Researcher: What is the target, and where is the site?

Modeller: It is a PIN domain nuclease from an Acidobacteriota bacterium. The site spans helices rich in acidic residues and neighbouring loops with exposed hydrophobic side chains. Every structure and binding change here is a computed prediction, unconfirmed by measurement.

Researcher: The target sequence is: MFRLISRRIKLSLDTNVLVYVYDLSAGVKCSRAQELTSELWDLRKGVVSTQVLQELYIALRRRLKIPVSIADASGIVRDYFEWEVVINSRDSIIRAAELEARYKISFWDGLILQAAERAGADLMYSEDLSHGQIYGNVKVLNPFTDS

The starting binder is an antibody Fv, with its heavy chain (HC) and light chain (LC) each numbered sequentially: VH: QVQLPESGPRLVKPSETLSLTCSVSGESITKFMVEWTWIRQHPGKGLEWIGNINNAGIPYYSPSLKTRLTISIDTSKNQFYLRLNSATAADTAVYYCARASHLEKRPRLFHLVMDVWGQGTTVTVSS VL: DIVMTQSPLSLPVTPGEPASISCRSSQSLLLSESNILLDWYLQKPGQSPQLLIYLASNRASGVPDRFSGSGSGTYFTLKISRVEAEDVGVYYCMQGRHLPYTFGQGTKVEIK

In silico complex, binder last:
């Protein structure tokens, strides 16, 4: 099976990037995250995990300057079910621990990274991990560094 | 029905500050994923986007006006404001406020359109 | 800044006949592959602008079927299949792809 050019690349998002989409107080980062997410909706190449969606729900409910209602937060999370959603399992825990040990990252970051690996995502957007570094077989880019 | 009456002085002297108020009725100015917009129209000419302010109070300005421009929001009065410092005759225009929304309950594309407009107010900058 | 150029700038029409207005952008308004960030507004005489078409081809609420929009990356068309007297006014295209948001110069539609 042949892999086609870059428009067929799956893209995973770290929780922060998704939270910025809805955090209108974050300014330029909000606008940038909205642009990236709009492109992923259009291309149908987005990947998230159950962990990322759980963390998004909590951010919408409790961390935004103007909190989102339960109904609207649930609806937003439900809309992301159209993306590829990776369900974390017992094997996810072990792989996350291996990534933590190998790259000296948090267990939680390892858990997001292993989900991207399992989906076959080529790239992950993250603010917190090292821009341009490959973790396992996933290249991480910070979308908020300059052009 | 959402309504957006503009108010403020109709005559402004050169070098003074042009100040306008948009009063929002029929919905909360903090409505989820809605932005509030100022647009102007010079005599006999087309429309010019001035700037937006979102419900978190973060403004976005046209670069040509940015150094003189302040847009602000007062949620307790359900109003948002335009201040344009150092007015000149070139600032003479009809000023509109507008609601910028996504037309969908939960936006995916994050494309804003001005779906409700005020009636406009004419501001003249002259001695 | 993205320059929006409308043609014609003045369009005299006879009621019952079709009308067409074009808009060209200096840069692509395509988001990725399909969605086009272009909108059309109508300003009737003595009135504020009103949204007519959004995302190139979608009619806003309450807009009659005789209005349709189409286009691709940098070239866009608004069509009125059968002009009515109430359709007079100035039509503006607007791009929402990149800040600052910019309008075309306007096309004045009037009964001849």
């Amino acid at each position: 099976m042949f892999r086609l050019i870059s428009r067929r690349i799956k893209l995973s998002l770290d929780t922060n990037v998704l939270v910025y989409v809805y955090d209108l107080s974050a300014g330029v980062k909000c606008s940038r995250a909205q642009e990236l997410t709009s492109e992923l909706w259009d291309l149908r190449k987005g990947v998230v995990s159950t962990q990322v969606l759980q963390e998004l729900y909590i951010a919408l409910r409790r961390r935004l300057k103007i909190p989102v209602s339960i109904a609207d937060a649930s609806g937003i999370v439900r809309d992301y079910f159209e993306w590829e959603v990776v369900i974390n399992s017992r094997d996810s825990i072990i792989r996350a621990a291996e990534l933590e040990a190998r790259y000296k990252i948090s267990f939680w970051d390892g858990l997001i990274l292993q989900a991207a690996e399992r989906a076959g995502a080529d790239l992950m957007y993250s603010e917190d991990l090292s821009h341009g570094q490959i973790y396992g077989n996933v290249k991480v880019l910070n979308p908020f560094t300059d052009s | 029905q959402v309504q957006l009456p503009e108010s403020g002085p109709r005559l402004v002297k050169p070098s003074e500050t042009l100040s306008l108020t948009c009063s929002v009725s029929g919905e909360s100015i903090t409505k989820f994923m809605v932005e509030w917009t100022w647009i102007r129209q010079h005599p006999g000419k087309g429309l010019e986007w001035i700037g937006n302010i979102n419900n978190a109070g973060i403004p976005y300005y046209s670069p040509s006006l940015k150094t003189r421009l302040t847009i602000s929001i007062d949620t307790s009065k359900n109003q948002f404001y335009l201040r344009l410092n150092s007015a000149t005759a070139a600032d003479t225009a009809v000023y509109y406020c507008a609601r910028a929304s996504h037309l969908e309950k939960r936006p995916r594309l994050f494309h804003l359109v001005m779906d409700v407009w005020g009636q406009g107010t004419t501001v003249t900058v002259s001695s | 800044d993205i320059v929006m150029t409308q043609s014609p700038l003045s369009l005299p029409v006879t009621p019952g006949e079709p009308a067409s207005i074009s808009c060209r952008s200096s840069q692509s308004l395509l988001l990725s592959e399909s969605n086009i960030l272009l909108d059309w507004y109508l300003q009737k005489p003595g009135q504020s602008p009103q949204l007519l078409i959004y995302l190139a081809s979608n009619r806003a609420s309450g807009v009659p079927d005789r209005f349709s929009g189409s286009g691709s990356g940098t070239y866009f068309t608004l069509k009125i299949s059968r002009v009515e007297a109430e359709d007079v006014g100035v039509y503006y295209c607007m791009q929402g792809r990149h800040l600052p948001y910019t309008f075309g110069q306007g096309t004045k539609v009037e009964i001849k």

Do HC R108Y and F110Y, in CDR-H3, cost us anything in binding?

Modeller: Yes, a large loss is predicted. In the starting design, our parent, HC R108 lies against target W41 and forms salt bridges with D79 and E82, while HC F110 meets V21, Y22 and Q34. The candidate cannot be placed reliably, so its contacts are unknown. Losing the charge or adding a hydroxyl in a largely hydrophobic spot could be responsible.

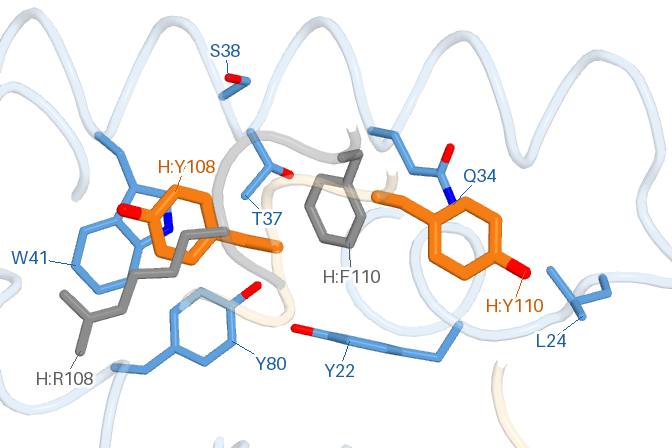
HC R108Y and F110Y near target Y22, Q34 and W41, with old side chains gray, new ones orange and target residues blue. Here and below, any dashes link polar atoms that lie close in one sampled model; the text counts only contacts that most of the models share.

Researcher: Are HC R106S and R108W, in the same loop, expected to increase affinity?

Modeller: No, a steep decrease is expected, again without a dependable pose. HC R106 in the parent hydrogen-bonds to the target G75 backbone and pairs with D79. Replacing both arginines probably leaves the D79 and E82 patch without positive partners.

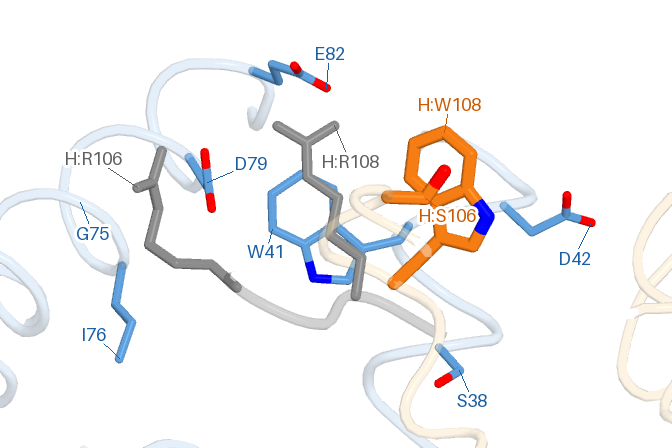
HC R106S and R108W near target W41, D79 and E82.

Researcher: Do HC L109V in CDR-H3 and LC E33R in CDR-L1 reduce binding?

Modeller: No, they are predicted to increase it, and this becomes the parent. HC V109 only grazes target S38, losing the leucine's backbone hydrogen bond. LC R33 trades a salt bridge with target R7 for a like-charge encounter, but keeps its backbone hydrogen bond to D42 and adds one to D42's backbone. Arginine may suit the acidic surroundings, though these mixed contacts don't clearly explain the gain.

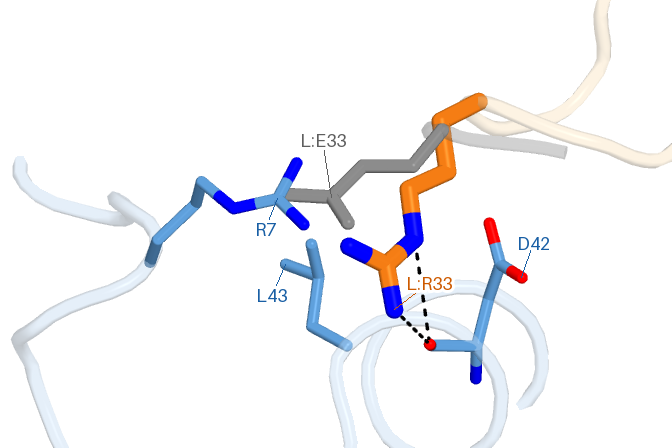
LC E33R beside target R7, D42 and L43.

Researcher: Is there a binding cost to HC F32L in CDR-H1, with HC R106S and LC R33S?

Modeller: Yes, a heavy predicted cost. The parent's HC F32 rests against target V68 and I76, HC R106 pairs with D79, and LC R33 bonds to D42. No trustworthy pose emerges. A smaller hydrophobic side chain and the missing positive charges could each contribute.

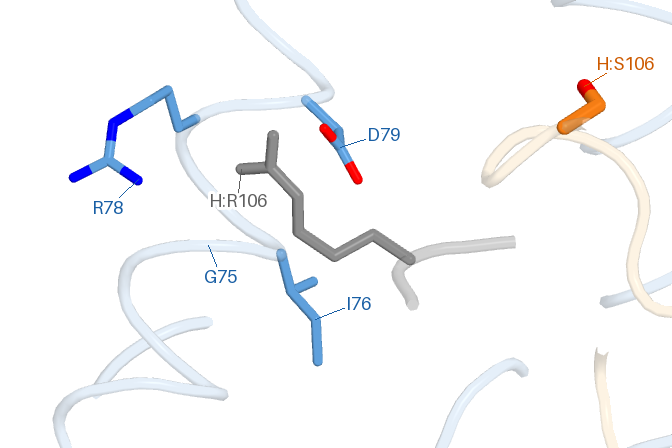
HC R106S near target G75, R78 and D79, with the variant laid onto the parent's pose.

Researcher: Should HC R106Y and R108I raise affinity?

Modeller: No, it is expected to fall sharply. HC Y106 lies along target D72 and G75, and HC I108 preserves the W41 contact and backbone hydrogen bond to S38. The salt bridges to D79 and E82 disappear, however, suggesting that packing cannot replace charge here.

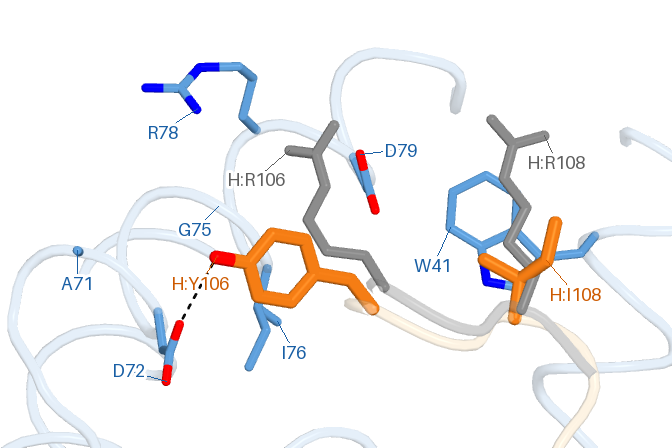
HC R106Y and R108I near target W41, D72, G75 and D79.

Researcher: Do HC I58Y in CDR-H2 and LC R97T in CDR-L3 weaken binding?

Modeller: Yes, greatly in the prediction. In the parent, HC I58 touches target S25 and LC R97 forms a salt bridge with E35. Threonine cannot supply that charge, and tyrosine might crowd the loop, but with the pose uncertain both explanations are tentative.

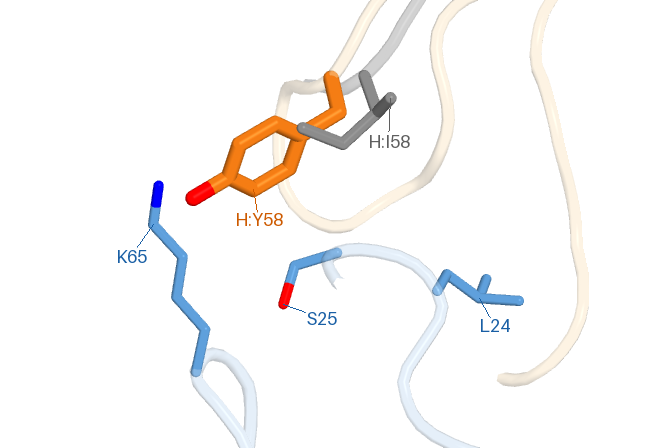
HC I58Y near target L24, S25 and K65.

Researcher: Do we lose any binding with HC N54R in CDR-H2 and LC R97Q?

Modeller: Yes, the modelled loss is large, and the placement is unreliable. HC N54 normally nestles against target L24 and hydrogen-bonds to its backbone, a fit arginine may be too long for. This candidate also removes the charge facing E35, which points to LC R97 mattering without isolating it.

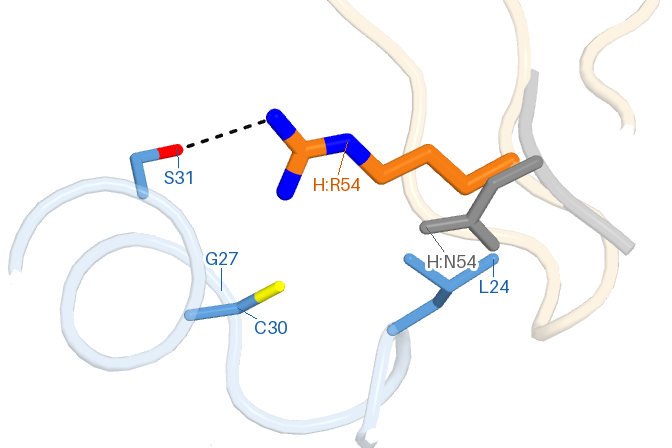
HC N54R near target L24, G27 and S31.

Researcher: Are LC S32R and S34T, in CDR-L1, expected to improve affinity?

Modeller: No, a major decrease is expected. Both parent serines hydrogen-bond to target D42, and LC S32 also touches E39. The candidate has no convincing pose. Perhaps these short-range bonds leave little room for larger side chains, even one with a complementary charge.

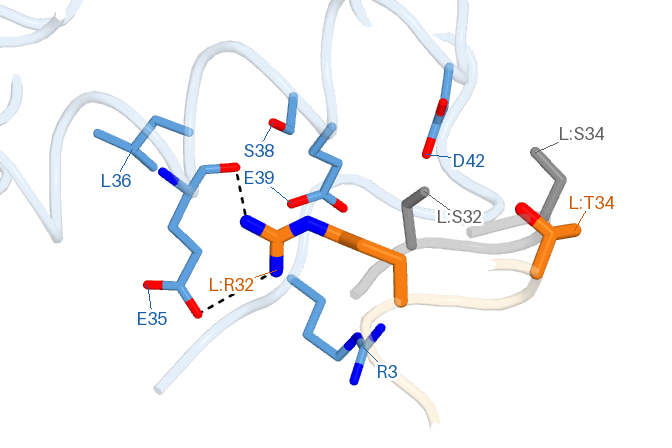
LC S32R and S34T near target S38, E39 and D42.

Researcher: Do HC V34T, A56Q and P107Y, one in each heavy-chain CDR, reduce binding?

Modeller: No, predicted binding increases, and all three enter the parent. HC P107 has no lasting target contact, whereas Y107 lies across G75 and I76, hydrogen-bonds to D72 and bonds through its backbone to D79. HC R106 gives up its hold on G75. HC A56 sits by L24, S25 and K65; Q56 keeps S25 and reaches I66, hydrogen-bonding to its backbone. HC T34 just brushes L24, which valine does not steadily reach. The tyrosine and glutamine plausibly help by combining packing with hydrogen bonds, but their shares are unknown.

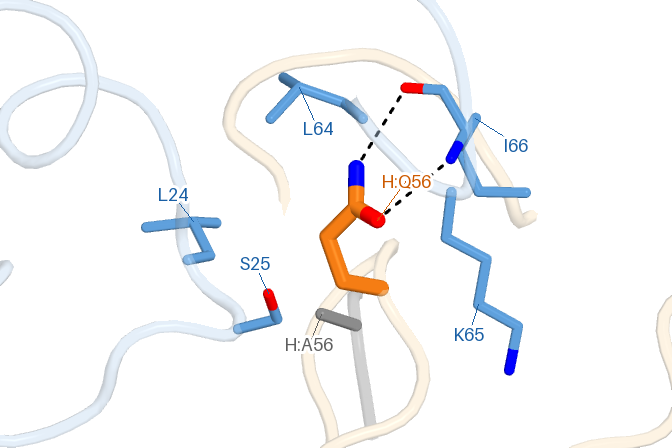
HC A56Q near target S25, K65 and I66.

Researcher: Do HC M33L in CDR-H1 and HC F110I cost us binding?

Modeller: No, a gain is predicted, so we carry both forward. HC M33 only skims target L24, while leucine settles against it. HC I110 keeps the phenylalanine's contacts with Y22 and Q34 but loses V21. Better hydrophobic fit at L24 may explain the gain, though neither substitution appears alone.

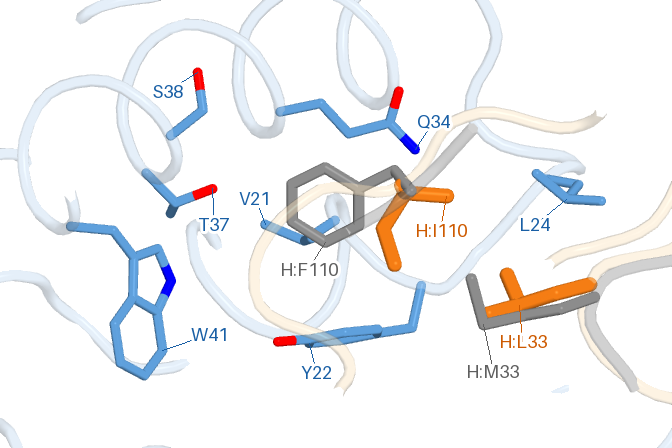
HC M33L and F110I near target Y22, L24 and Q34.

Researcher: Is higher affinity expected from HC I58T with LC L30R in CDR-L1?

Modeller: No, essentially no change is expected, and the parent stays. HC T58 retains isoleucine's contact with target S25 and adds a hydrogen bond, while HC Q56 loses touch with S25. Neither leucine nor arginine at LC 30 steadily engages the target.

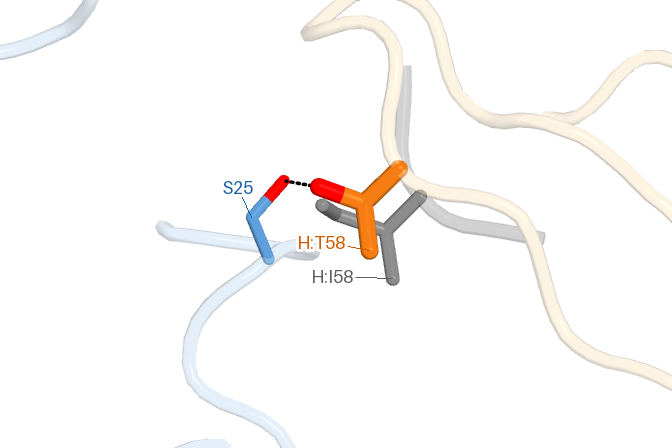
HC I58T beside target S25.

Researcher: Does HC I58T reduce binding when paired with HC V113A in CDR-H3?

Modeller: No, predicted binding holds, and we keep the parent. The same exchange occurs at target S25, and HC 113 makes no persistent contact before or after. An extra hydrogen bond need not be a net gain, perhaps because serine bonds just as well to water.

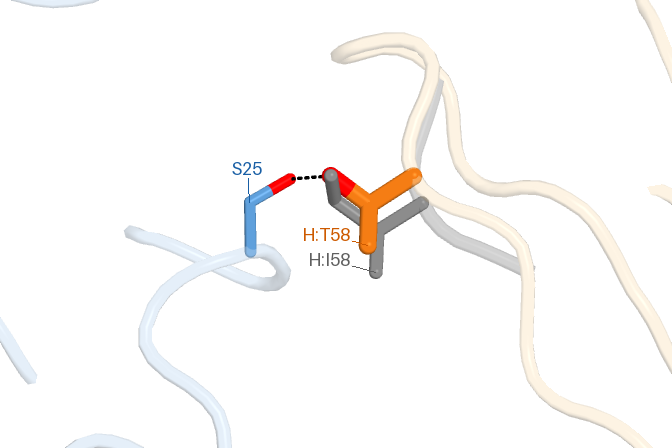
HC I58T with target S25.

Researcher: Do HC Y60L in CDR-H2 and LC S32I cost anything in binding?

Modeller: Yes, the computed loss is large. HC L60 loses the tyrosine's faint contacts with target L24 and G27. LC I32 still meets S38 and E39 but cannot make serine's hydrogen bond to D42, and neighbouring LC R33 loses its own. Disrupting this polar network is a likely cause.

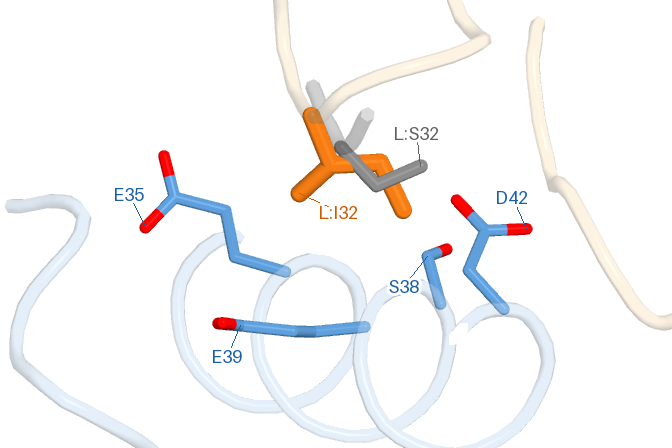
LC S32I near target S38, E39 and D42.

Researcher: Are HC L33T, T34R and R106Q expected to increase affinity?

Modeller: No, a large decrease is expected. HC 33 and 34 both lose contact with target L24, as does HC N54. HC R106 now pairs with E82 in the parent; glutamine drops that salt bridge and scarcely reaches D79. Both hydrophobic packing and charge pairing seem to suffer.

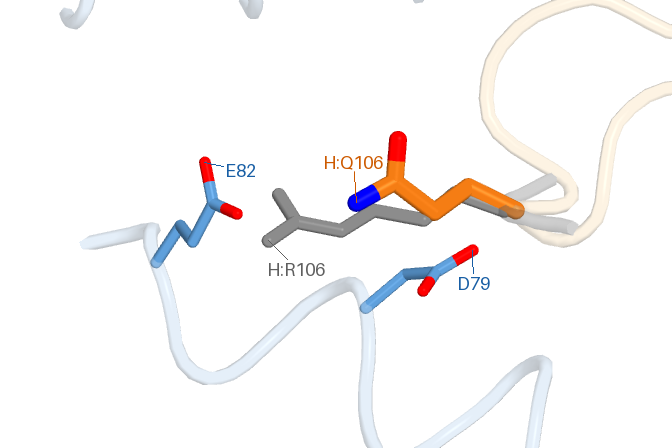
HC R106Q near target D79 and E82.

Researcher: Which design is best overall?

Modeller: The parent carrying HC M33L, V34T, A56Q, P107Y, L109V and F110I with LC E33R. It is predicted to bind far better than the start, with a confidently modelled interface. Its sequence is: VH: QVQLPESGPRLVKPSETLSLTCSVSGESITKFLTEWTWIRQHPGKGLEWIGNINNQGIPYYSPSLKTRLTISIDTSKNQFYLRLNSATAADTAVYYCARASHLEKRYRVIHLVMDVWGQGTTVTVSS VL: DIVMTQSPLSLPVTPGEPASISCRSSQSLLLSRSNILLDWYLQKPGQSPQLLIYLASNRASGVPDRFSGSGSGTYFTLKISRVEAEDVGVYYCMQGRHLPYTFGQGTKVEIK

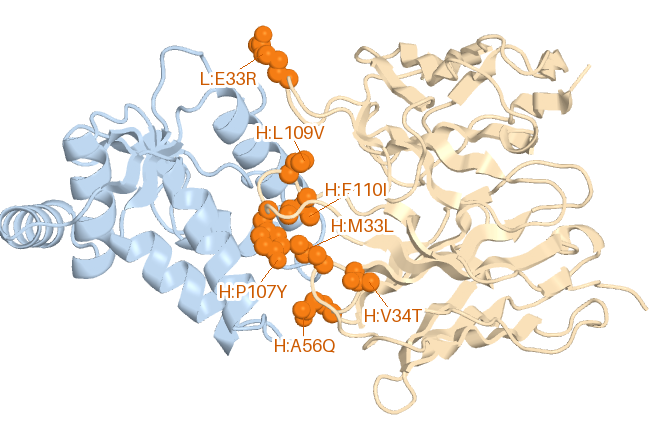
The final complex, with the target pale blue, the binder pale orange and side chains that differ from the start as orange spheres.

Researcher: What does this target want from a binder?

Modeller: The predictions favor arginines at HC 106 and 108, facing target D79, E82 and W41, and at LC 97, facing E35. They favor small hydroxyl side chains at LC 32 and 34, specifically serines, for D42, with arginine accommodated between them.

The hydrophobic contacts come from phenylalanine at HC 32 against V68 and I76, leucine at HC 33 against L24, and isoleucine at HC 110 against Y22. Asparagine at HC 54 and glutamine at HC 56 bond to the target's loop backbones, while tyrosine at HC 107 covers I76 and reaches D72. HC 58 accepts isoleucine or threonine.

The predictions argue against neutralizing the salt-bridging arginines, enlarging the serines or loosening the grip on L24. Since every candidate combines substitutions, these individual preferences remain inferences.